The target is the flagellar protein FliJ from Bacillota.

Target sequence: MAKFHYSMENILNVKTKIEEQKKMELAKAMMDHKVETDRQEAIKAELDATIEDFRERQKQSQSVSEFQRQNHNVNYYEKAYKAQKQVVVKAKDKVESKRKALQKALEEKKIQEKLKEKALNVFLEEEKYKEIKILDEIVGFRYSTKSGEE

Starting binder sequence: MSDKKDLSEDFKIDLQEIAKEILEIALDLLKKQGLSSPKDVAKFRASFQAEFEEWVEEVEEEAKKKQ

Backbone model:
């Protein structure tokens, strides 16, 4: 059986490498999103603790400077939380972007795989036909040789 | 049209096959960042599964709209 040589193998190889790159990019984006979500949770915990401390101190007599300092701390963590929420949203958007890029790369690679499979099937059918034709020539030669002695 | 629908079904099957690879890559990245405790891994696996299921649903919806 002759060897199958697929003329578009380099295109399939390029698409395979693109797919691999997009898988790595998606995995990184998902890890980054997880990291930023955990940071958001940590900031929320600090905000909640600061608010609770503020409420407990209101049960006591406070100076104006103590009140102002605690109000500043609550405002600080509220602003940090709000900013971190935007960071998490952007990280999620990036996951969605990388997901769509991988989907496109998978679709393009699949198209090239199907083209190679079709070319292989055509090649195999041609090899089968060549084997049948060789057998027919062998059988015909044997009968013709016996008849030709006539 | 028939060829485009067949590619969409193959893509859904490919998504099922590659999910494990993507998860393992992401878990390796978490490990390198020191985020490989059992709790960190469990939280990430849950988040990953939710995002992957959302992706599969989007692919299924897109395939239905093209009918």
């Amino acid at each position: 059986m002759a060897k199958f040589h697929y003329s578009m193998e380099n295109i399939l190889n390029v698409k395979t490498k693109i797919e691999e790159q997009k898988k790595m990019e998606l995995a990184k984006a998902m890890m980054d999103h997880k990291v930023e979500t955990d940071r958001q949770e940590a900031i929320k915990a600090e905000l909640d603790a600061t608010i609770e401390d503020f409420r407990e101190r209101q049960k006591q007599s406070q100076s104006v400077s103590e009140f102002q300092r605690q109000n500043h701390n609550v405002n600080y963590y509220e602003k940090a939380y709000k900013a971190q929420k935007q960071v998490v949203v952007k990280a999620k958007d990036k996951v969605e972007s990388k997901r769509k890029a991988l989907q496109k790369a998978l679709e393009e690679k699949k198209i090239q795989e199907k083209l190679k499979e079709k070319a292989l099937n055509v090649f195999l059918e041609e090899e089968k036909y060549k084997e049948i034709k060789i057998l027919d020539e062998i059988v015909g030669f044997r009968y013709s040789t016996k008849s030709g002695e006539e | 049209m028939s060829d485009k629908k067949d590619l969409s079904e193959d893509f859904k099957i490919d998504l099922q096959e590659i999910a494990k690879e993507i998860l393992e890559i992401a878990l390796d990245l978490l490990k390198k960042q020191g985020l490989s405790s059992p709790k960190d891994v469990a939280k990430f696996r849950a988040s990953f599964q939710a995002e992957f299921e959302e992706w599969v649903e989007e692919v299924e919806e897109e395939a239905k709209k093209k009918q």

Nothing here is measured experimentally: all structures and binding effects are computational predictions.

The first round makes the substitutions I22V/I25M in the binder's first helix. I22 packs against K23, L26 and A27 of the target, and I25 against its M24 and A27. With the pair in place, the binder is predicted to outbind the starting design, and it becomes the template, the design on which further substitutions are made. V22 keeps the same partners, while M25 also reaches target K23. Binder D14 and L15 now rest on target L106, although E51 and E54 in the second helix lose contacts. A smaller residue beside a more flexible one may let the first helix settle more closely, but neither can be credited alone.

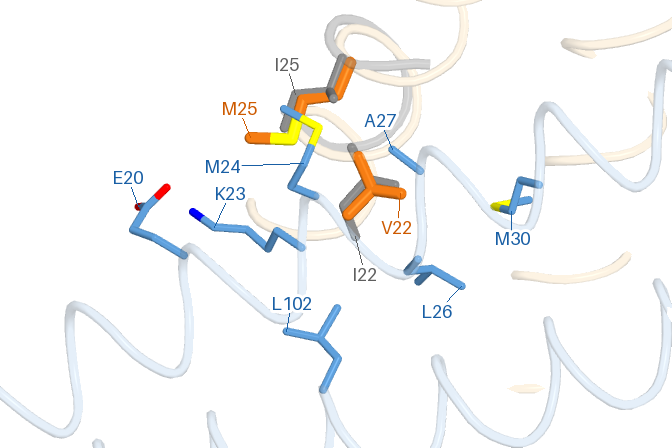
I22V/I25M beside target K23, M24, L26 and A27, with old side chains in gray, new ones in orange and target residues in blue. These views use one predicted model apiece and draw its polar contacts as dashes; only those that persist from model to model count as bonds in the text.

Round two tries A26L, also in the first helix, where the binder's alanine sits against target A27. The variant is predicted to be a far worse binder than the template and is dropped. The leucine meets target M30 and M31 instead of A27. Alanine facing alanine allows two helices to approach closely, and the larger side chain probably holds them apart.

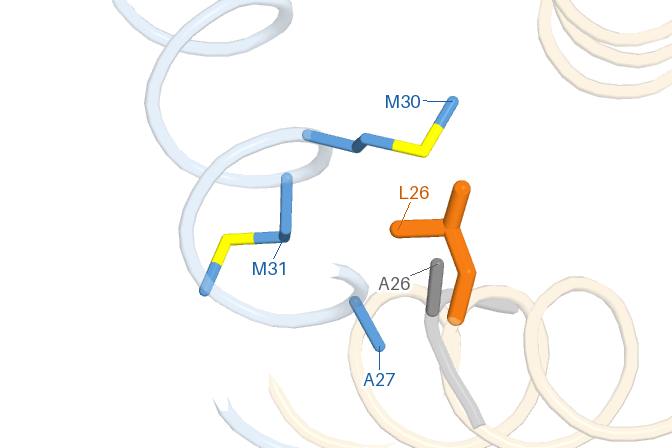
A26L with target A27, M30 and M31.

Round three combines F11Y/M25L in the first helix. F11 lies against target Q103, L106 and E107, and M25 against target K23, M24 and A27. The pair probably makes little difference to predicted binding, so the template stands. Y11 forms a hydrogen bond to E107 but leaves Q103, and L25 gives up A27. Both substitutions keep much of the original shape or hydrophobic character, and small gains and losses may cancel.

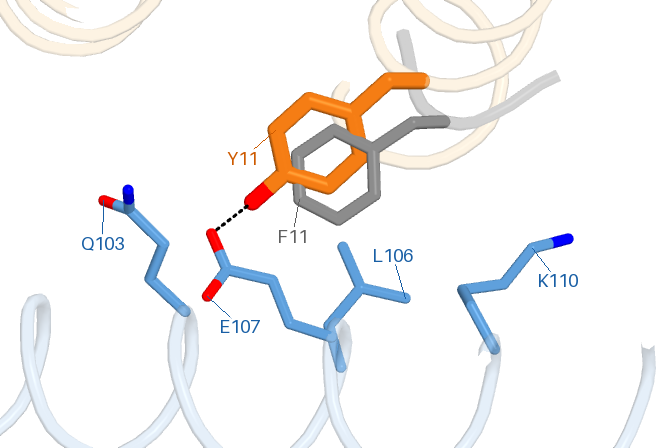
F11Y with target Q103, L106, E107 and K110.

In round four, E58M replaces a glutamate of the second helix that forms salt bridges with target R99 and K100. The result is likely a poorer binder than the template, by prediction, and is not kept. The methionine only grazes R99. This basic patch appears to favor an acidic partner, and a neutral chain of similar length cannot supply the attraction.

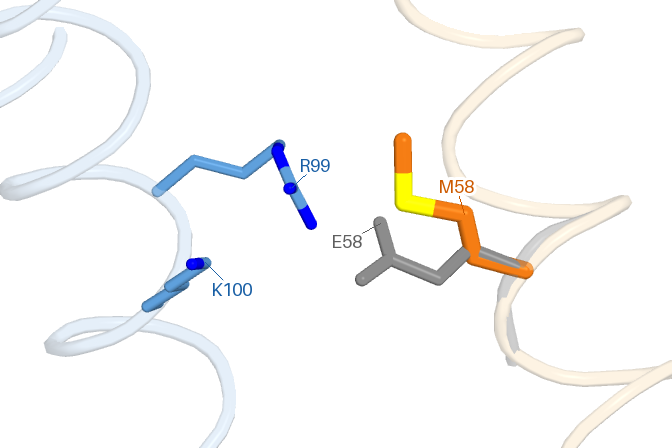
E58M with target R99 and K100.

Round five introduces L7M/A26R in the first helix. L7 makes only glancing contact with target K114, while A26 rests on target A27. In predicted binding, the advantage goes to the template by a wide margin, and the variant is discarded. It cannot be placed on the target with confidence, so no new contacts can be described. A long, charged arginine in the alanine's narrow space is the likelier cause, although L7M may contribute.

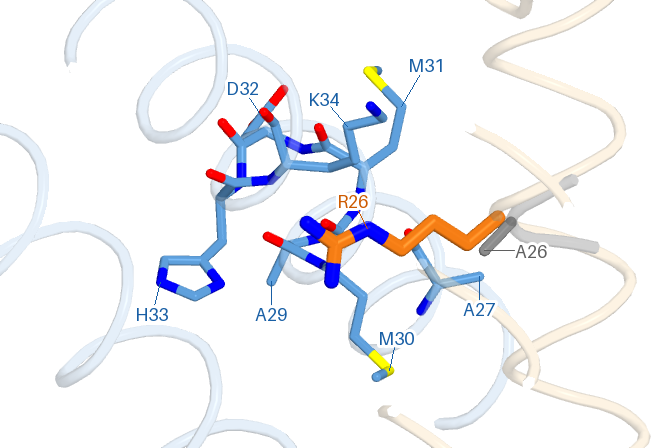
A26R with target A27, M30, M31 and K34, the variant laid onto the template's pose.

Round six pairs E21I in the first helix with E58K in the second. E21 forms a salt bridge with target K23 while lying near the like-charged target E20, and E58 pairs with target R99 and K100. According to the prediction, the variant binds worse than the template, which is retained. I21 packs against K23 but cannot pair with its charge. K58 finds a salt bridge to target E96, at the price of a positive charge beside R99, and binder M25 slips off target A27. Losing the acid at position 58 may again be costly, though the two effects are not separated.

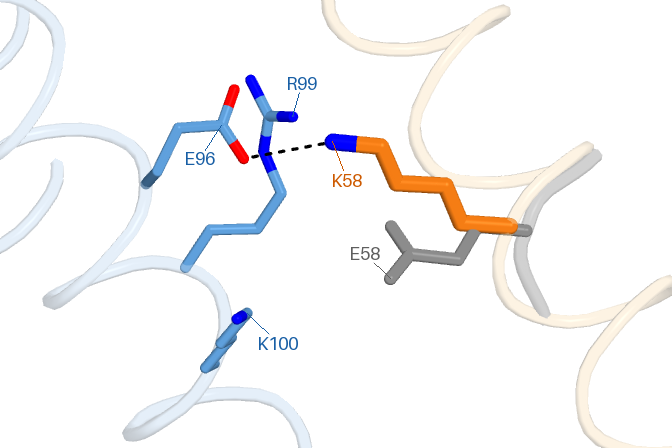
E58K with target E96, R99 and K100.

Round seven tests E51W in the second helix. In the template, the glutamate only brushes target M30, H33, K92, V95 and R99. With E51W in place, the binder appears in the prediction to outbind the template, and the variant takes over that role, carrying I22V/I25M with it. The tryptophan packs against target L26, M30, V95 and R99 and donates a hydrogen bond to E96, while binder M25 loses touch with target A27. The indole ring probably covers a largely hydrophobic surface that the glutamate leaves unused, and its ring NH suits the acid at the edge.

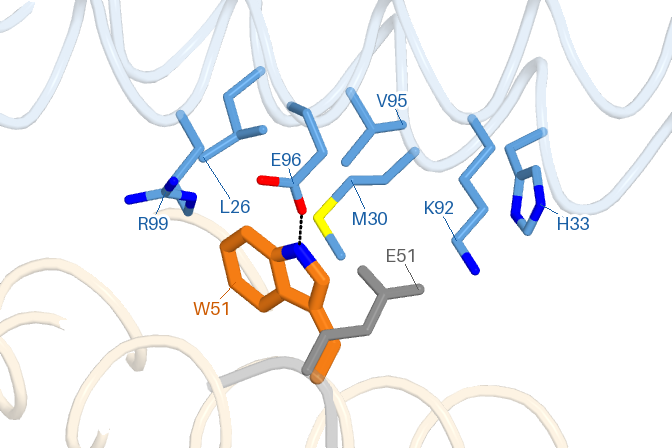
E51W with target L26, M30, V95, E96 and R99.

Round eight makes A26M, replacing the binder's alanine opposite target A27. The variant is predicted to be a worse binder than the new template and is set aside. The methionine reaches target M31 and K34 rather than A27. Binder L29 also loses target K28, and binder D40 its salt bridge to K34. Even a flexible hydrophobic chain seems too large here, displacing contacts some way from the substitution.

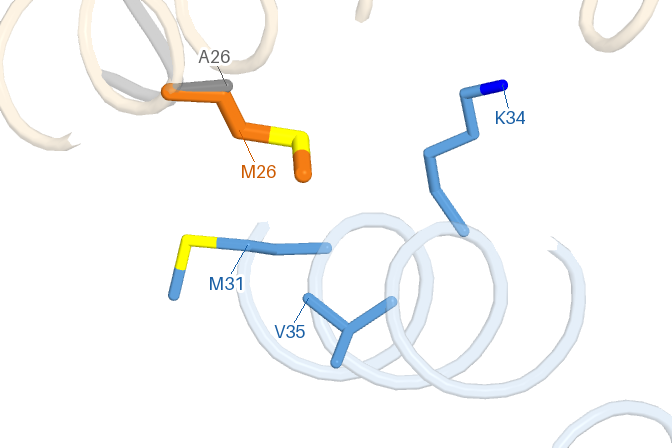
A26M with target M31, K34 and V35, the old binder laid onto the new pose.

Round nine brings D6K/D40E. D6, in the loop before the first helix, has no lasting contact with the target. D40, in the second helix, forms a salt bridge with target K34 and lies close to the acidic target D38. The pair probably leaves predicted binding unchanged and is not carried forward. K6 also stays clear of the target, and E40 reproduces both the attraction and the repulsion. Binder F11 loses target Q103 and binder K43 nears the like-charged K34, with no evident net cost.

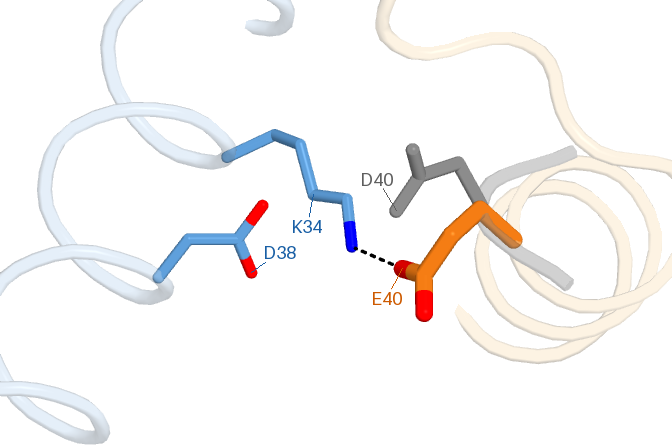
D40E with target K34 and D38.

In round ten, D14E lengthens an acid in the first helix that packs against target L106 and K110 and forms a salt bridge with the latter. The modelled variant is likely on par with the template, which remains in use. E14 keeps the salt bridge but loses the packing and approaches target E113. Either acid can evidently pair with K110, and the extra reach seems to offer nothing useful.

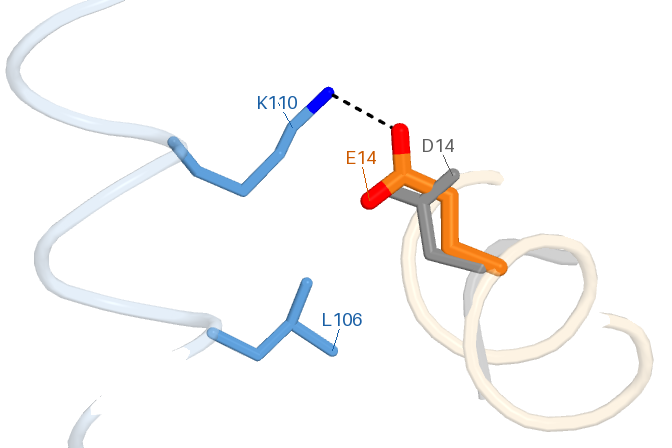
D14E with target L106 and K110.

Round eleven makes the adjacent substitutions E21R/V22P. E21 packs against target K23 and pairs with its charge, and V22 contacts target K23, L26 and A27. The predicted comparison strongly favors the template, and both substitutions are dropped. R21 still touches K23 but has no salt bridge, and P22 loses A27. The whole binder shifts, and its F11, M25 and L29 part from target Q103, K23 and A27, respectively. Proline lacks the backbone NH that a helix needs and may distort this one, while arginine brings a like charge toward K23. Either could account for the loss.

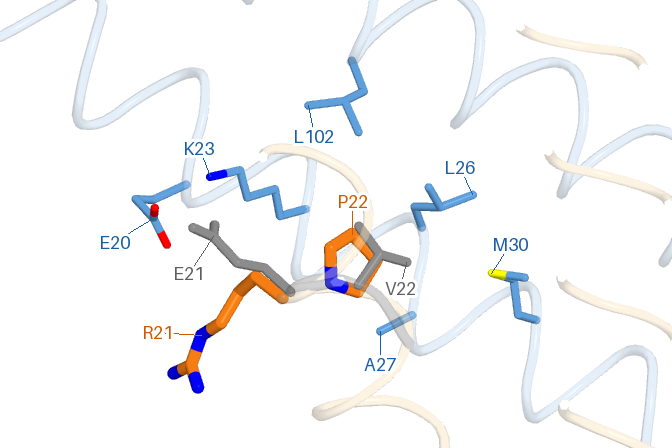
E21R/V22P with target E20, K23, L26 and A27.

Round twelve combines A26L/E62D. A26 lies against target A27, and E62, late in the second helix, forms a hydrogen bond with target Q103. According to the prediction, the variant binds worse than the template and is not adopted. L26 of the binder now touches target A27, M30 and M31, while the shorter D62 makes no stable contact. Binder D40 loses its salt bridge to target K34, and W51 its hydrogen bond to target E96. Crowding at position 26 would fit the earlier rounds, but the shortened acid may share responsibility.

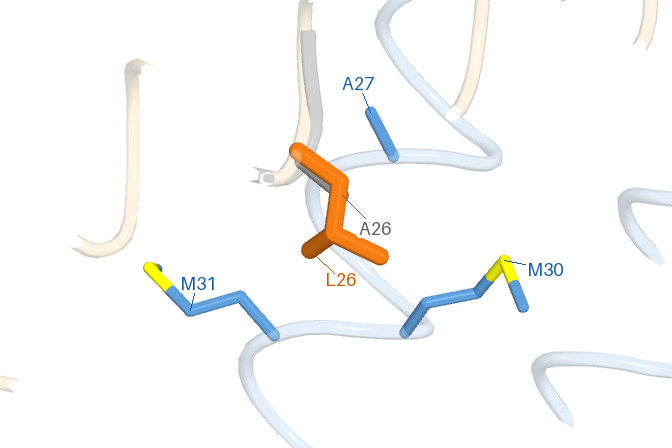
A26L with target A27, M30 and M31.

Round thirteen tries L35I in the loop between the binder's helices, where the leucine just reaches target V35. With L35I in place, the binder appears to match the template in predicted binding, and the template is kept. The isoleucine lightly touches target K34 and V35, and binder M25 regains target A27. The position is probably too peripheral for an exchange between isomers to matter.

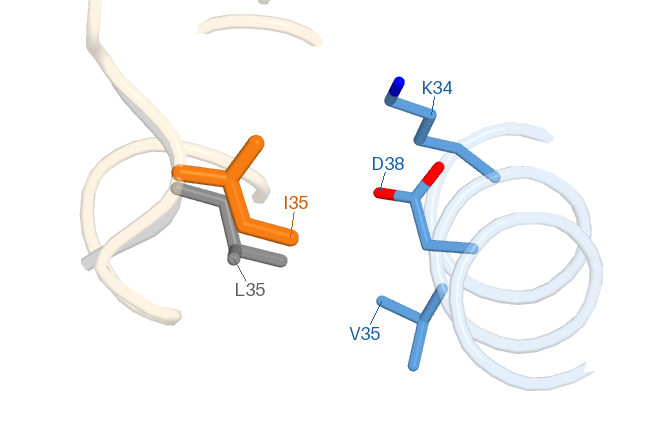
L35I with target K34, V35 and D38.

In round fourteen, W55Q replaces a tryptophan of the second helix that packs against target R99, L102 and Q103 and forms a hydrogen bond with Q103. The variant is predicted to be a much worse binder than the template and is rejected. The glutamine contacts only R99, through packing and a hydrogen bond. The binder also loses the E58 salt bridge to target R99, the W51 hydrogen bond to target E96 and the D14 contact with target L106. The broad ring probably both covers L102 and steadies the neighboring interactions, which a small polar group cannot do.

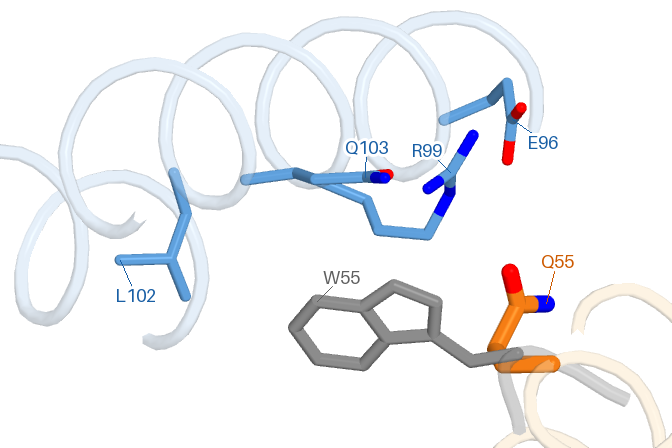
W55Q with target E96, R99, L102 and Q103.

Round fifteen makes D40G, removing the binder's acid that pairs with target K34 next to target D38. The substitution probably makes no difference to predicted binding, and the template stays. The glycine scarcely contacts K34, and binder M25 again reaches target A27. Attraction and repulsion vanish together, which may explain why this salt bridge is dispensable.

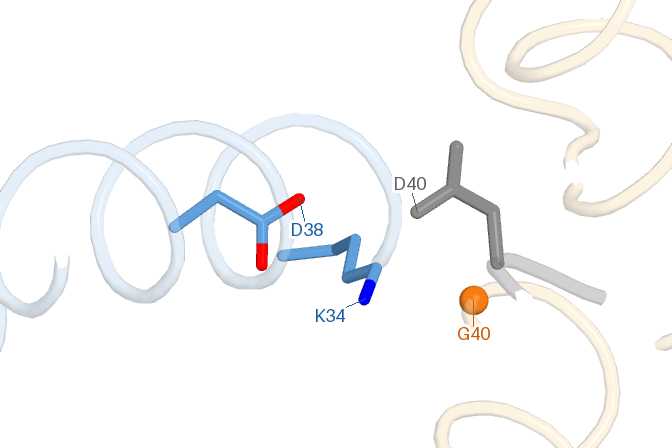
D40G with target K34 and D38.

Round sixteen joins F11W/A26R in the first helix. F11 packs against target Q103, L106 and E107, and A26 against target A27. The prediction indicates a far poorer binder than the template, and the variant is abandoned. No reliable binding pose emerges. Arginine at position 26 is common to both variants that end this way and is the likelier cause, so the effect of F11W itself remains unknown.

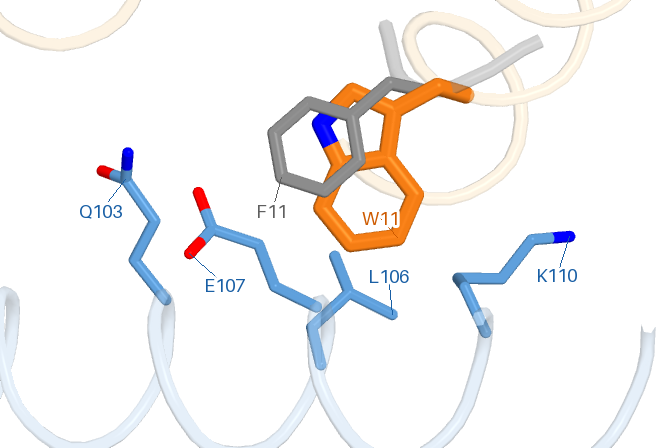
F11W with target Q103, L106, E107 and K110, the variant laid onto the template's pose.

The best design is therefore the template from round seven, carrying I22V/I25M/E51W. It is predicted to bind far better than the starting design, and its interface is modelled with confidence.

Final binder sequence: MSDKKDLSEDFKIDLQEIAKEVLEMALDLLKKQGLSSPKDVAKFRASFQAWFEEWVEEVEEEAKKKQ

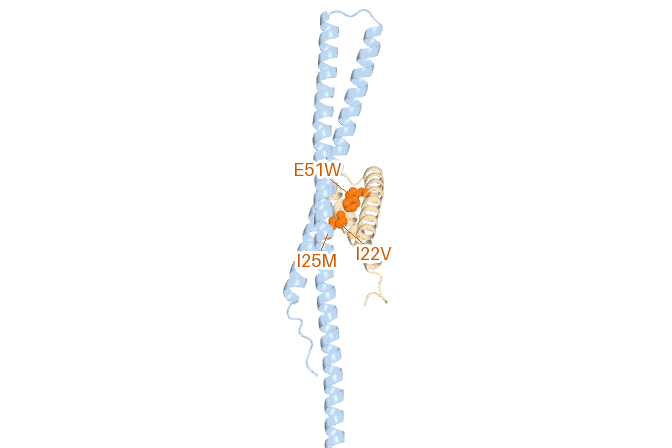
The final complex, with the target in pale blue, the binder in pale orange and the side chains changed by I22V/I25M/E51W as orange spheres.

Against FliJ, the predictions favor a binder with large aromatic side chains on its second helix and a close fit along its first. W51 covers target L26, M30 and V95, W55 covers target L102 and Q103, and both pack against R99 and supply a hydrogen bond. On the first helix, valine at 22 with methionine at 25 suits the surface around target K23, M24 and A27. Position 26 favors alanine, since every variant with a larger residue there fares worse. Binder F11, I18, L29, L30, F44 and F48 extend the hydrophobic contact, although none is tested alone.

Among the charges, the predictions most clearly favor an acid at binder position 58, facing target R99. Either acid serves at 14, opposite target K110, and keeping E21 and E62 is prudent, though each is changed only alongside another substitution. The peripheral positions 6, 35 and 40 tolerate the changes tried. The features to avoid are bulk at 26, a small polar residue in place of W55, a neutral or basic residue at 58 and, probably, proline within the first helix.